The target is a bacterial 4a-hydroxytetrahydrobiopterin dehydratase.

Target sequence: MDNWKIEPPKLKKEYKFKNFLSAINFVNEVAKISEELNHHPNIYIYYNVVIIETWTHSENGITEKDYELAKKIDGILEQSNQK

Starting nanobody, numbered sequentially along the chain: QVQLVESGGGLVQAGDSLRLSCAASGRTSSIGAMAWFRQAPGKEREFVAAITWRYDFIYYADSVRGRFTISKDNAKNTVNLRMNSLKSEDTAIYYCAAIRRSRPSNPFRPEYYDYWGQGTQVTVSS

In silico complex, binder last:
Amino acid sequence: MDNWKIEPPKLKKEYKFKNFLSAINFVNEVAKISEELNHHPNIYIYYNVVIIETWTHSENGITEKDYELAKKIDGILEQSNQK
Amino acid sequence: QVQLVESGGGLVQAGDSLRLSCAASGRTSSIGAMAWFRQAPGKEREFVAAITWRYDFIYYADSVRGRFTISKDNAKNTVNLRMNSLKSEDTAIYYCAAIRRSRPSNPFRPEYYDYWGQGTQVTVSS
Repeated sequence: MDNWKIEPPKLKKEYKFKNFLSAINFVNEVAKISEELNHHPNIYIYYNVVIIETWTHSENGITEKDYELAKKIDGILEQSNQK
Repeated sequence: QVQLVESGGGLVQAGDSLRLSCAASGRTSSIGAMAWFRQAPGKEREFVAAITWRYDFIYYADSVRGRFTISKDNAKNTVNLRMNSLKSEDTAIYYCAAIRRSRPSNPFRPEYYDYWGQGTQVTVSS
């Protein structure tokens, strides 16, 4: 799986799931984190693929807020897929 | 306010490995990311690898992915670049660079970097 990519002015990652319901469940968890941090990404859903884009609008670029959000989003899957 | 000092460069043969080190001193708490860039004679400075300081996101240029490994040691404020399977095309001056935490960042672009080391030469002979 690819790490978060820098596509200026945004930080971006694609996630792939086994089915639509799993993708939607993931999106709901992203929403909870985004509200906790008061920092909201763009979310694109294509059936079982979810693309997350985050940037800091006031800075027109990627800041520590974006890296924090990205790390917590990755943590959603690490908790549920721990091996 | 941050000083960066590279070490570990030298002359090696194709296929060899080499480890570069970059020690940061001064106001190191302000560092948001560190990176390696390189510049071959007559070419533009190019991105090699970067690591974000607090959250450990790592980025590689396509030309080095799978051969080079960037890592950091927070206790020593150092960043290392382990270079395996070296090629003559890797011959360059390697620069350590750092972005301040409080600024927008694009780790691939040298204009976003606030602090630069003096560089260390890596020469790969066939």

All structures and binding effects here are computed, and it would take experiments to confirm them.

What happens when the binder's CDR3 loop takes the edit Arg103Asn? The variant ranks lower than the starting design. Arg103 only grazes the target's Ile62, and the variant cannot be placed reliably on the target, so the contacts leave the drop unexplained.

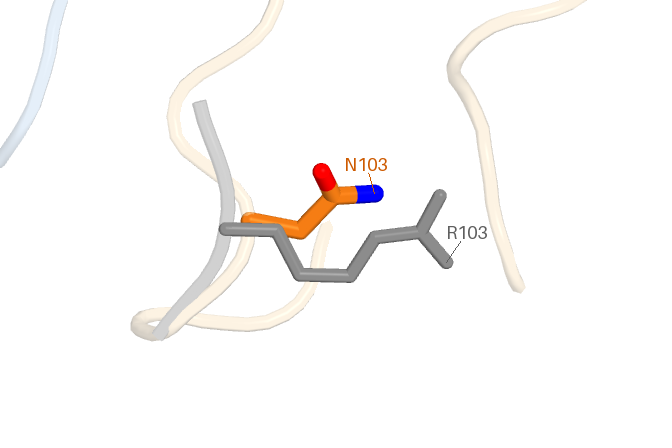
Arg103Asn laid onto the earlier pose, with the old side chain gray and the new one orange; target residues, blue in other close-ups, are too distant to be drawn. Here and below, any dashes link polar atoms that lie close in one sampled model; the description keeps to bonds found in a majority of the models.

How does Asn106Ile, farther along CDR3, fare? It is predicted to impair binding and is dropped. Asn106 lightly touches the target's Ile6 and Pro8, which might seem good company for isoleucine, yet no dependable pose emerges. The loop may need asparagine to hold its shape.

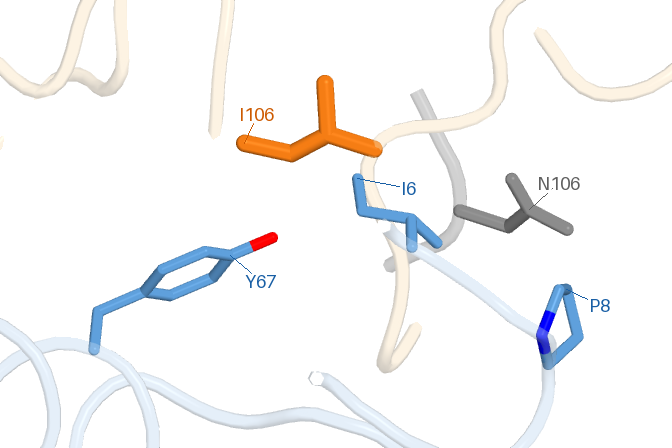
Asn106Ile beside the target's Ile6, Pro8 and Tyr67.

What if CDR3 takes Arg101Lys, Asn106Leu and Pro107Thr together? This variant underperforms in silico, leaving the starting design as the running best. Originally, Pro107 rests against the target's Ile6, while Arg101 brushes target Glu64 and Asn106 brushes target Ile6 and Pro8. The new contacts are uncertain. Losing a rigid proline could loosen the loop, but the edits cannot be judged separately.

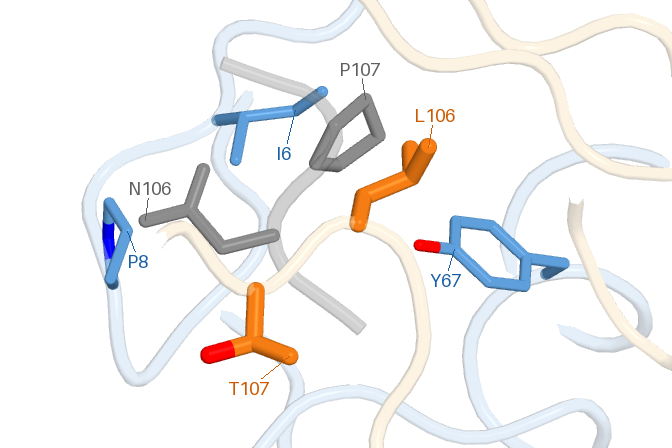
Asn106Leu and Pro107Thr with the target's Ile6, Pro8 and Tyr67.

What comes of Met34Val in CDR1 combined with Arg101Pro and Pro107Leu in CDR3? The result is expected to be a weaker binder and is set aside. Met34 has no lasting contact with the target, whereas the other edits replace the residues near target Glu64 and Ile6. With no trustworthy pose, one can only infer that adding one proline and removing another may reshape CDR3.

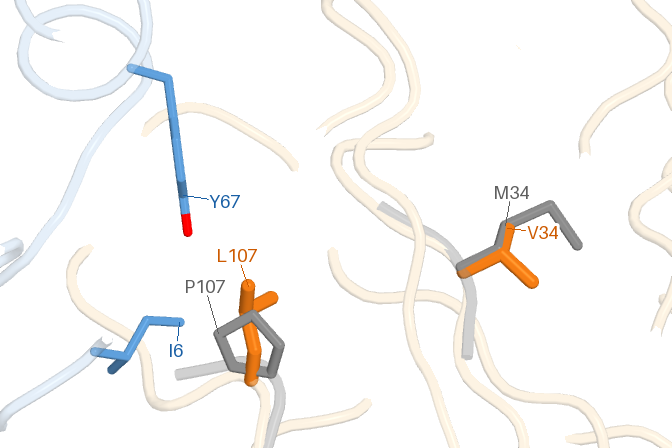
Pro107Leu and Met34Val laid onto the earlier pose, with the target's Ile6 and Tyr67.

Where does Gly32Tyr in CDR1 leave the design? It ranks lower, so glycine stays. Gly32 just reaches the target's Glu64, and the tyrosine variant has no well-defined placement. A bulky, uncharged ring may be a poor partner for that acidic side chain.

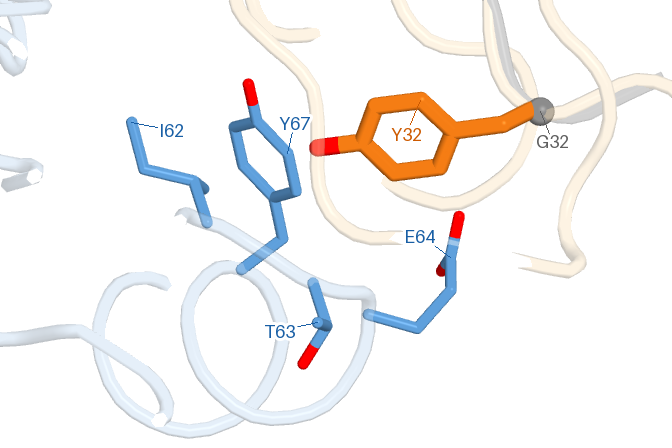
Gly32Tyr laid onto the earlier pose, near the target's Ile62, Thr63, Glu64 and Tyr67.

What does Phe57Ile do in CDR2? The variant is predicted to bind worse and is not kept. Phe57 nestles among the target's Trp4, Tyr67, Ala70 and Lys71. Isoleucine's contacts cannot be assigned with confidence, but a smaller, branched side chain probably covers this partly aromatic patch less well than a flat ring.

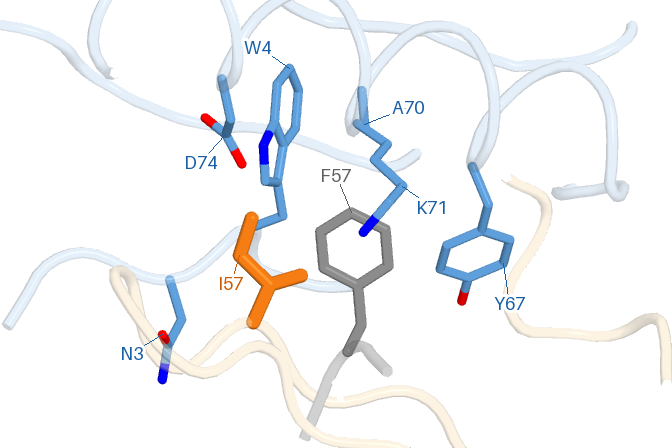
Phe57Ile among target residues including Trp4, Tyr67, Ala70 and Lys71.

How about Pro104Leu in CDR3? This edit is predicted to improve binding, and the variant becomes the running best. Proline lies against the target's Glu59. Leucine instead meets target Ile62, Thr63, Glu64 and Tyr67, and its backbone hydrogen-bonds to that of Ile62. A freer backbone and a larger nonpolar side chain plausibly let the loop settle closer.

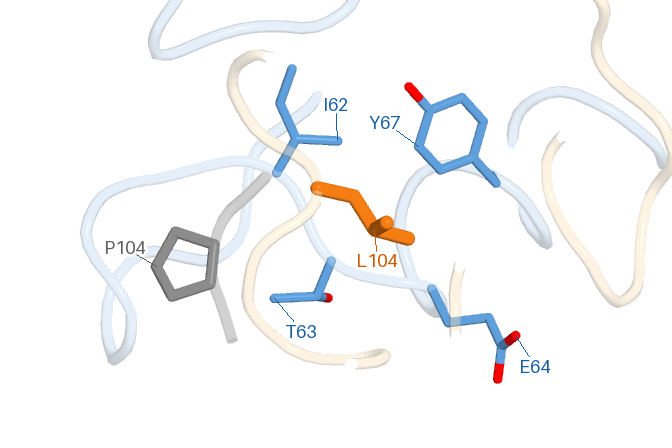
Pro104Leu with the target's Ile62, Thr63, Glu64 and Tyr67, the old binder laid onto the new pose.

With Leu104 in place, what follows from Ser102Arg in the same loop? Predicted binding hardly changes, and the running best stands. Serine skims the target's Ile62 and Thr63. Arginine also reaches target Glu59, but only faintly and without a salt bridge, so its charge seems to go unused.

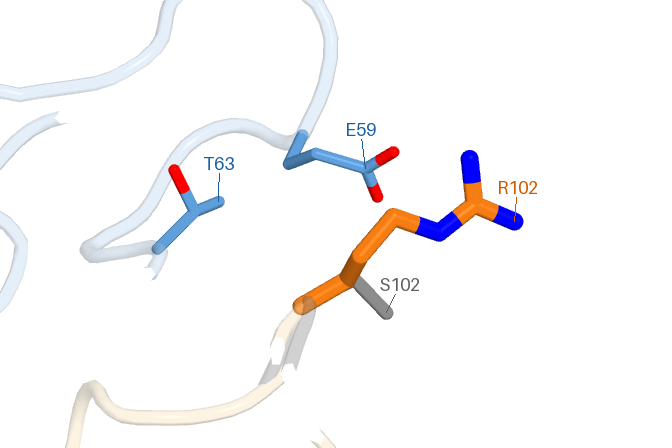
Ser102Arg near the target's Glu59 and Thr63.

What is the effect of Gly32Asp in CDR1 with Tyr55Gly and Phe57Ile in CDR2? The variant ranks far lower and is discarded. It gives up the ring of Tyr55, which lies across target Glu64, Tyr67, Glu68 and Lys71, along with that of Phe57, and it puts a negative charge near target Glu64. No reliable pose remains. Lost packing and repulsion could both contribute, though only Phe57Ile has been tested alone.

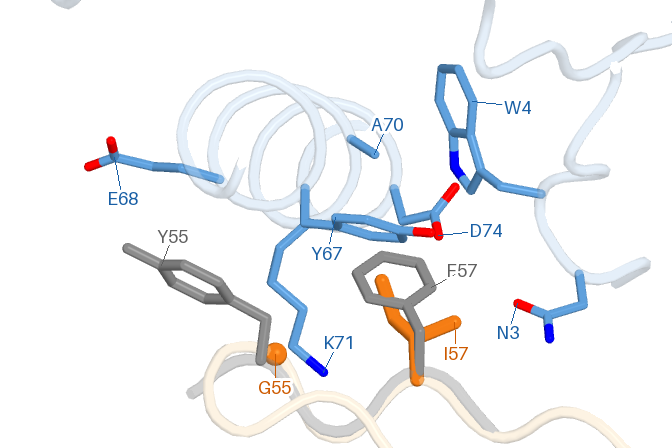
Phe57Ile and Tyr55Gly laid onto the earlier pose, with target residues including Trp4, Tyr67, Glu68 and Lys71.

And if Phe57Tyr in CDR2 joins Arg101Thr and Asn106Ile in CDR3? This is expected to be a much weaker binder, so none of the edits is kept. In the running best, Arg101 holds target Glu64 through packing, a backbone hydrogen bond and a salt bridge, and threonine cannot supply that charge. Tyrosine brings a hydroxyl to Phe57's largely nonpolar site, and Asn106Ile already ranks lower alone. The variant's pose is uncertain, as is each edit's share of the loss.

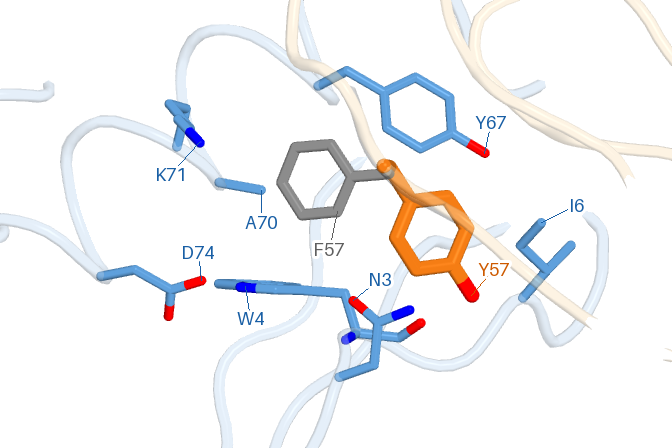
Phe57Tyr laid onto the earlier pose, with target residues including Trp4, Tyr67, Ala70 and Lys71.

How do Thr52Ile in CDR2 and Ser102Arg and Ser105Val in CDR3 work as a set? The variant outperforms the running best in silico, and all three edits are carried forward. Ile52 leans on target Tyr67 as threonine did. Ser105 touches target Ile62 and hydrogen-bonds to its backbone, whereas Val105 makes a backbone-to-backbone bond there and presses against Tyr67. Arg102 has no stable contact, and the binder's Leu104 loses its own bond to Ile62. More nonpolar surface around Tyr67 is a likely explanation, though neither Thr52Ile nor Ser105Val is tested alone.

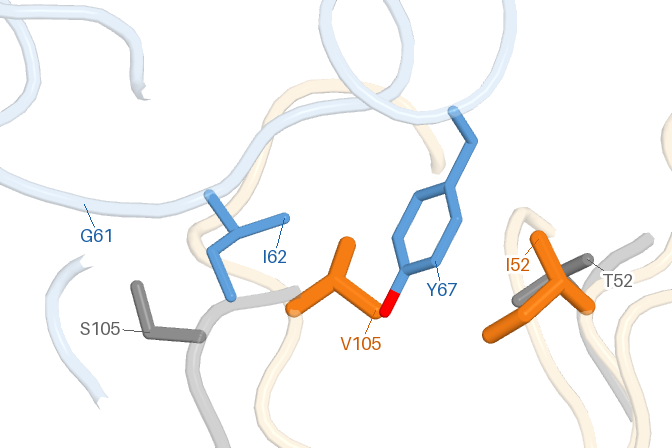
Ser105Val and Thr52Ile with the target's Gly61, Ile62 and Tyr67.

What does Leu104His bring to CDR3? It is predicted to impair binding, so leucine remains. Leu104 now sits against the target's Glu59 and Gly61, while histidine makes only glancing contact with target Asn60, Gly61, Ile62 and Thr63. The more polar ring appears to fit less snugly.

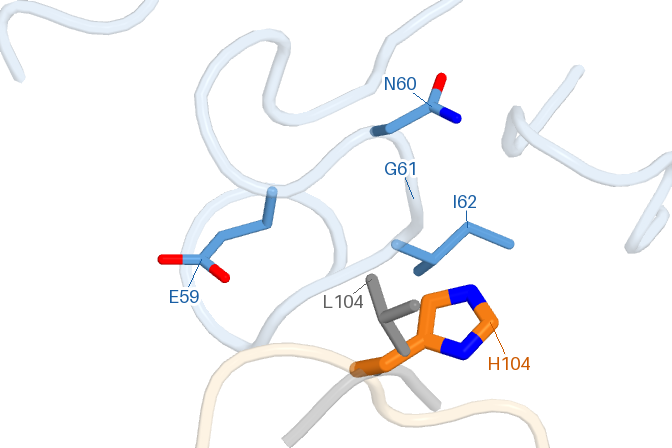
Leu104His beside the target's Glu59, Asn60, Gly61 and Ile62.

What if Ile52Thr, Leu104Pro and Val105Ser restore the original residues in CDR2 and CDR3? The variant is predicted to bind far worse, and the running best is unchanged. Thr52 still meets target Tyr67, Pro104 meets target Glu59, and Ser105 keeps the backbone bond to target Ile62. However, position 104 loses its packing against target Gly61, position 105 against Tyr67, and the binder's Tyr55 against target Glu64. This suggests that close packing matters even when the hydrogen bond survives.

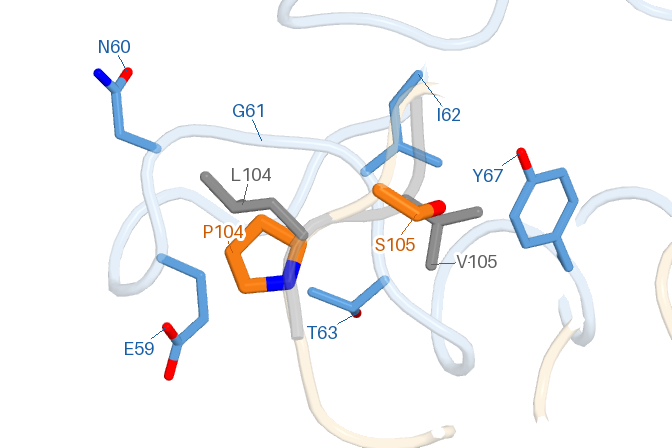
Leu104Pro and Val105Ser with target residues including Glu59, Gly61, Ile62 and Tyr67.

How does CDR2 respond to Tyr55Trp? The variant ranks about level with the running best, which keeps its tyrosine. Tryptophan covers the same target Tyr67, Glu68 and Lys71, and trades packing against target Glu64 for a hydrogen bond. Either aromatic residue seems able to span this stretch of helix.

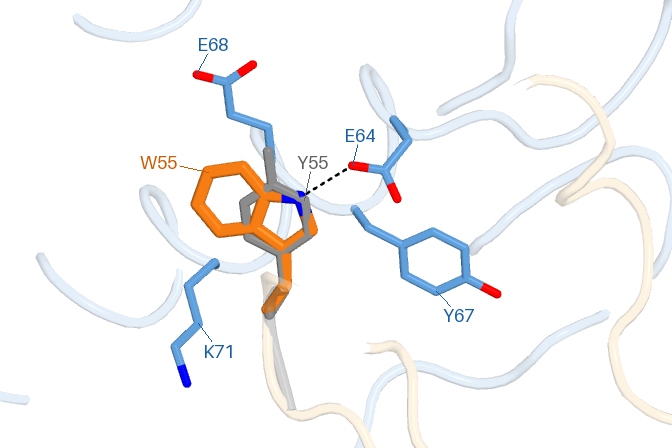
Tyr55Trp against the target's Glu64, Tyr67, Glu68 and Lys71.

What about Phe108Leu in CDR3? It performs much the same in silico and is not adopted. Both side chains rest on target Ile6, so a ring seems unnecessary here. Elsewhere, the binder's Arg54 gains a salt bridge and Tyr55 a hydrogen bond to target Glu64, while Val105 swaps its backbone bond from target Ile62 to Tyr67, with no evident net benefit.

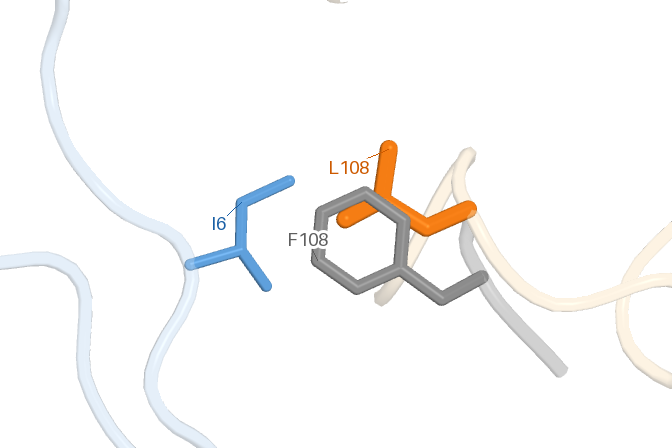
Phe108Leu next to the target's Ile6.

Where does Ile58Phe in CDR2 land? Binding is expected to be about the same, and isoleucine stays. Both residues hydrogen-bond to target Asn3 through their backbone, which may explain why the side chain matters little. A salt bridge from the binder's Arg54 to target Glu64 appears here too, again without lifting the rank.

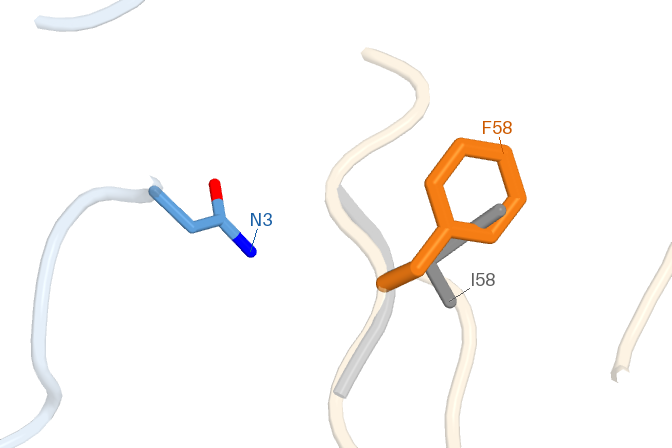
Ile58Phe next to the target's Asn3.

What happens with Gly32Arg in CDR1? The variant ranks higher and becomes the running best. Where glycine scarcely reaches target Glu64, arginine lies along it and forms a salt bridge. The binder's Arg101 gives up its own packing and salt bridge there, Arg103 gains both with target Glu59, and Val105 adds a backbone hydrogen bond to target Tyr67. A long, positive side chain appears to suit this acidic spot, though the rearrangement may share the credit.

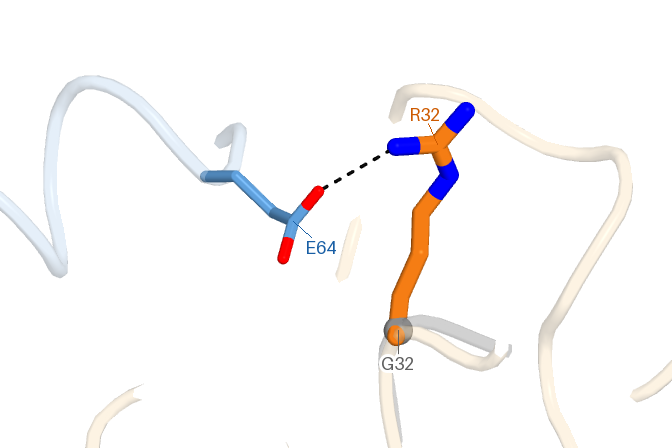
Gly32Arg with the target's Glu64.

How does Arg103Lys in CDR3 compare? Predicted binding is essentially unchanged, and arginine is retained. Lysine preserves both the packing and the salt bridge with target Glu59, suggesting that either long, positive side chain will serve.

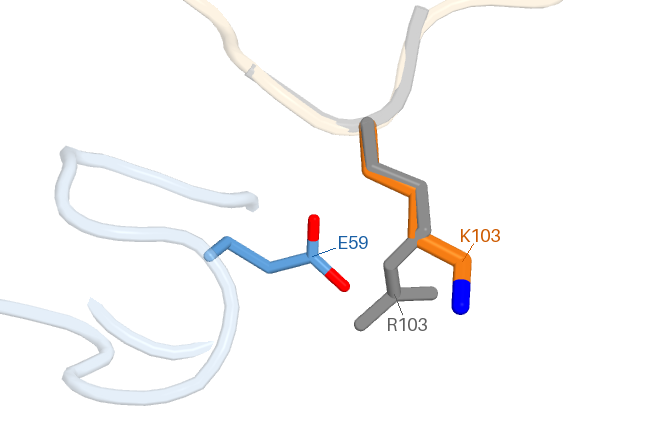
Arg103Lys with the target's Glu59.

What does Arg32Gln do in CDR1? The variant is predicted to bind worse, so Arg32 stays. Glutamine loses the salt bridge and only brushes target Glu64. Being polar is apparently no substitute for arginine's charge and reach.

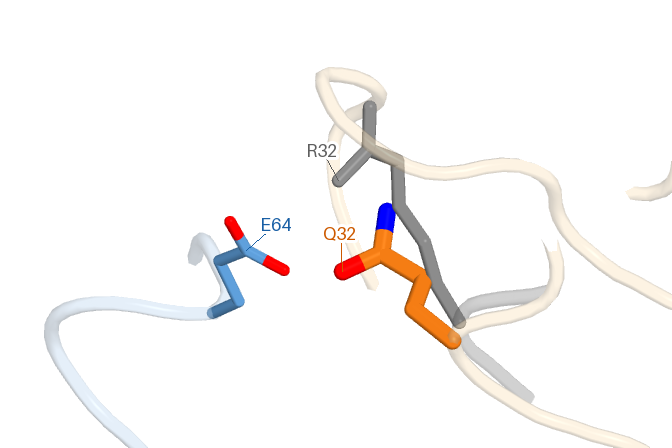
Arg32Gln with the target's Glu64.

The best design overall carries Gly32Arg, Thr52Ile, Ser102Arg, Pro104Leu and Ser105Val. It ranks far higher than the starting nanobody, and its interface is modelled with confidence.

Final sequence: QVQLVESGGGLVQAGDSLRLSCAASGRTSSIRAMAWFRQAPGKEREFVAAIIWRYDFIYYADSVRGRFTISKDNAKNTVNLRMNSLKSEDTAIYYCAAIRRRRLVNPFRPEYYDYWGQGTQVTVSS

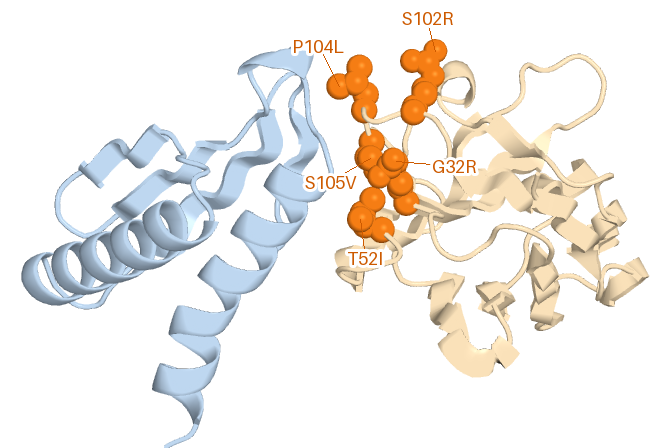
The whole final complex, with the target pale blue, the binder pale orange and the side chains that differ from the start as orange spheres.

The predictions favor a binder that surrounds the target's Tyr67 with aromatic and nonpolar side chains: tyrosine or tryptophan at binder position 55, phenylalanine at 57, and isoleucine at 52 together with valine at 105. Leucine is preferred over proline or histidine at 104. The binder's Tyr59, Pro107 and either phenylalanine or leucine at 108 cover target Ile6, while backbone hydrogen bonds tie positions 58 and 105 to target Asn3 and Ile62, respectively.

They also favor positive charges that reach the target's glutamates, with arginine at binder position 32 for Glu64 and arginine or lysine at 103 for Glu59. A charge added at 102 makes little difference alone. The choices to avoid are tyrosine or glutamine at 32, asparagine at 103, isoleucine at 57 or 106 and, less certainly because they come only in combinations, aspartate at 32, glycine at 55 and replacements for Arg101 or Pro107.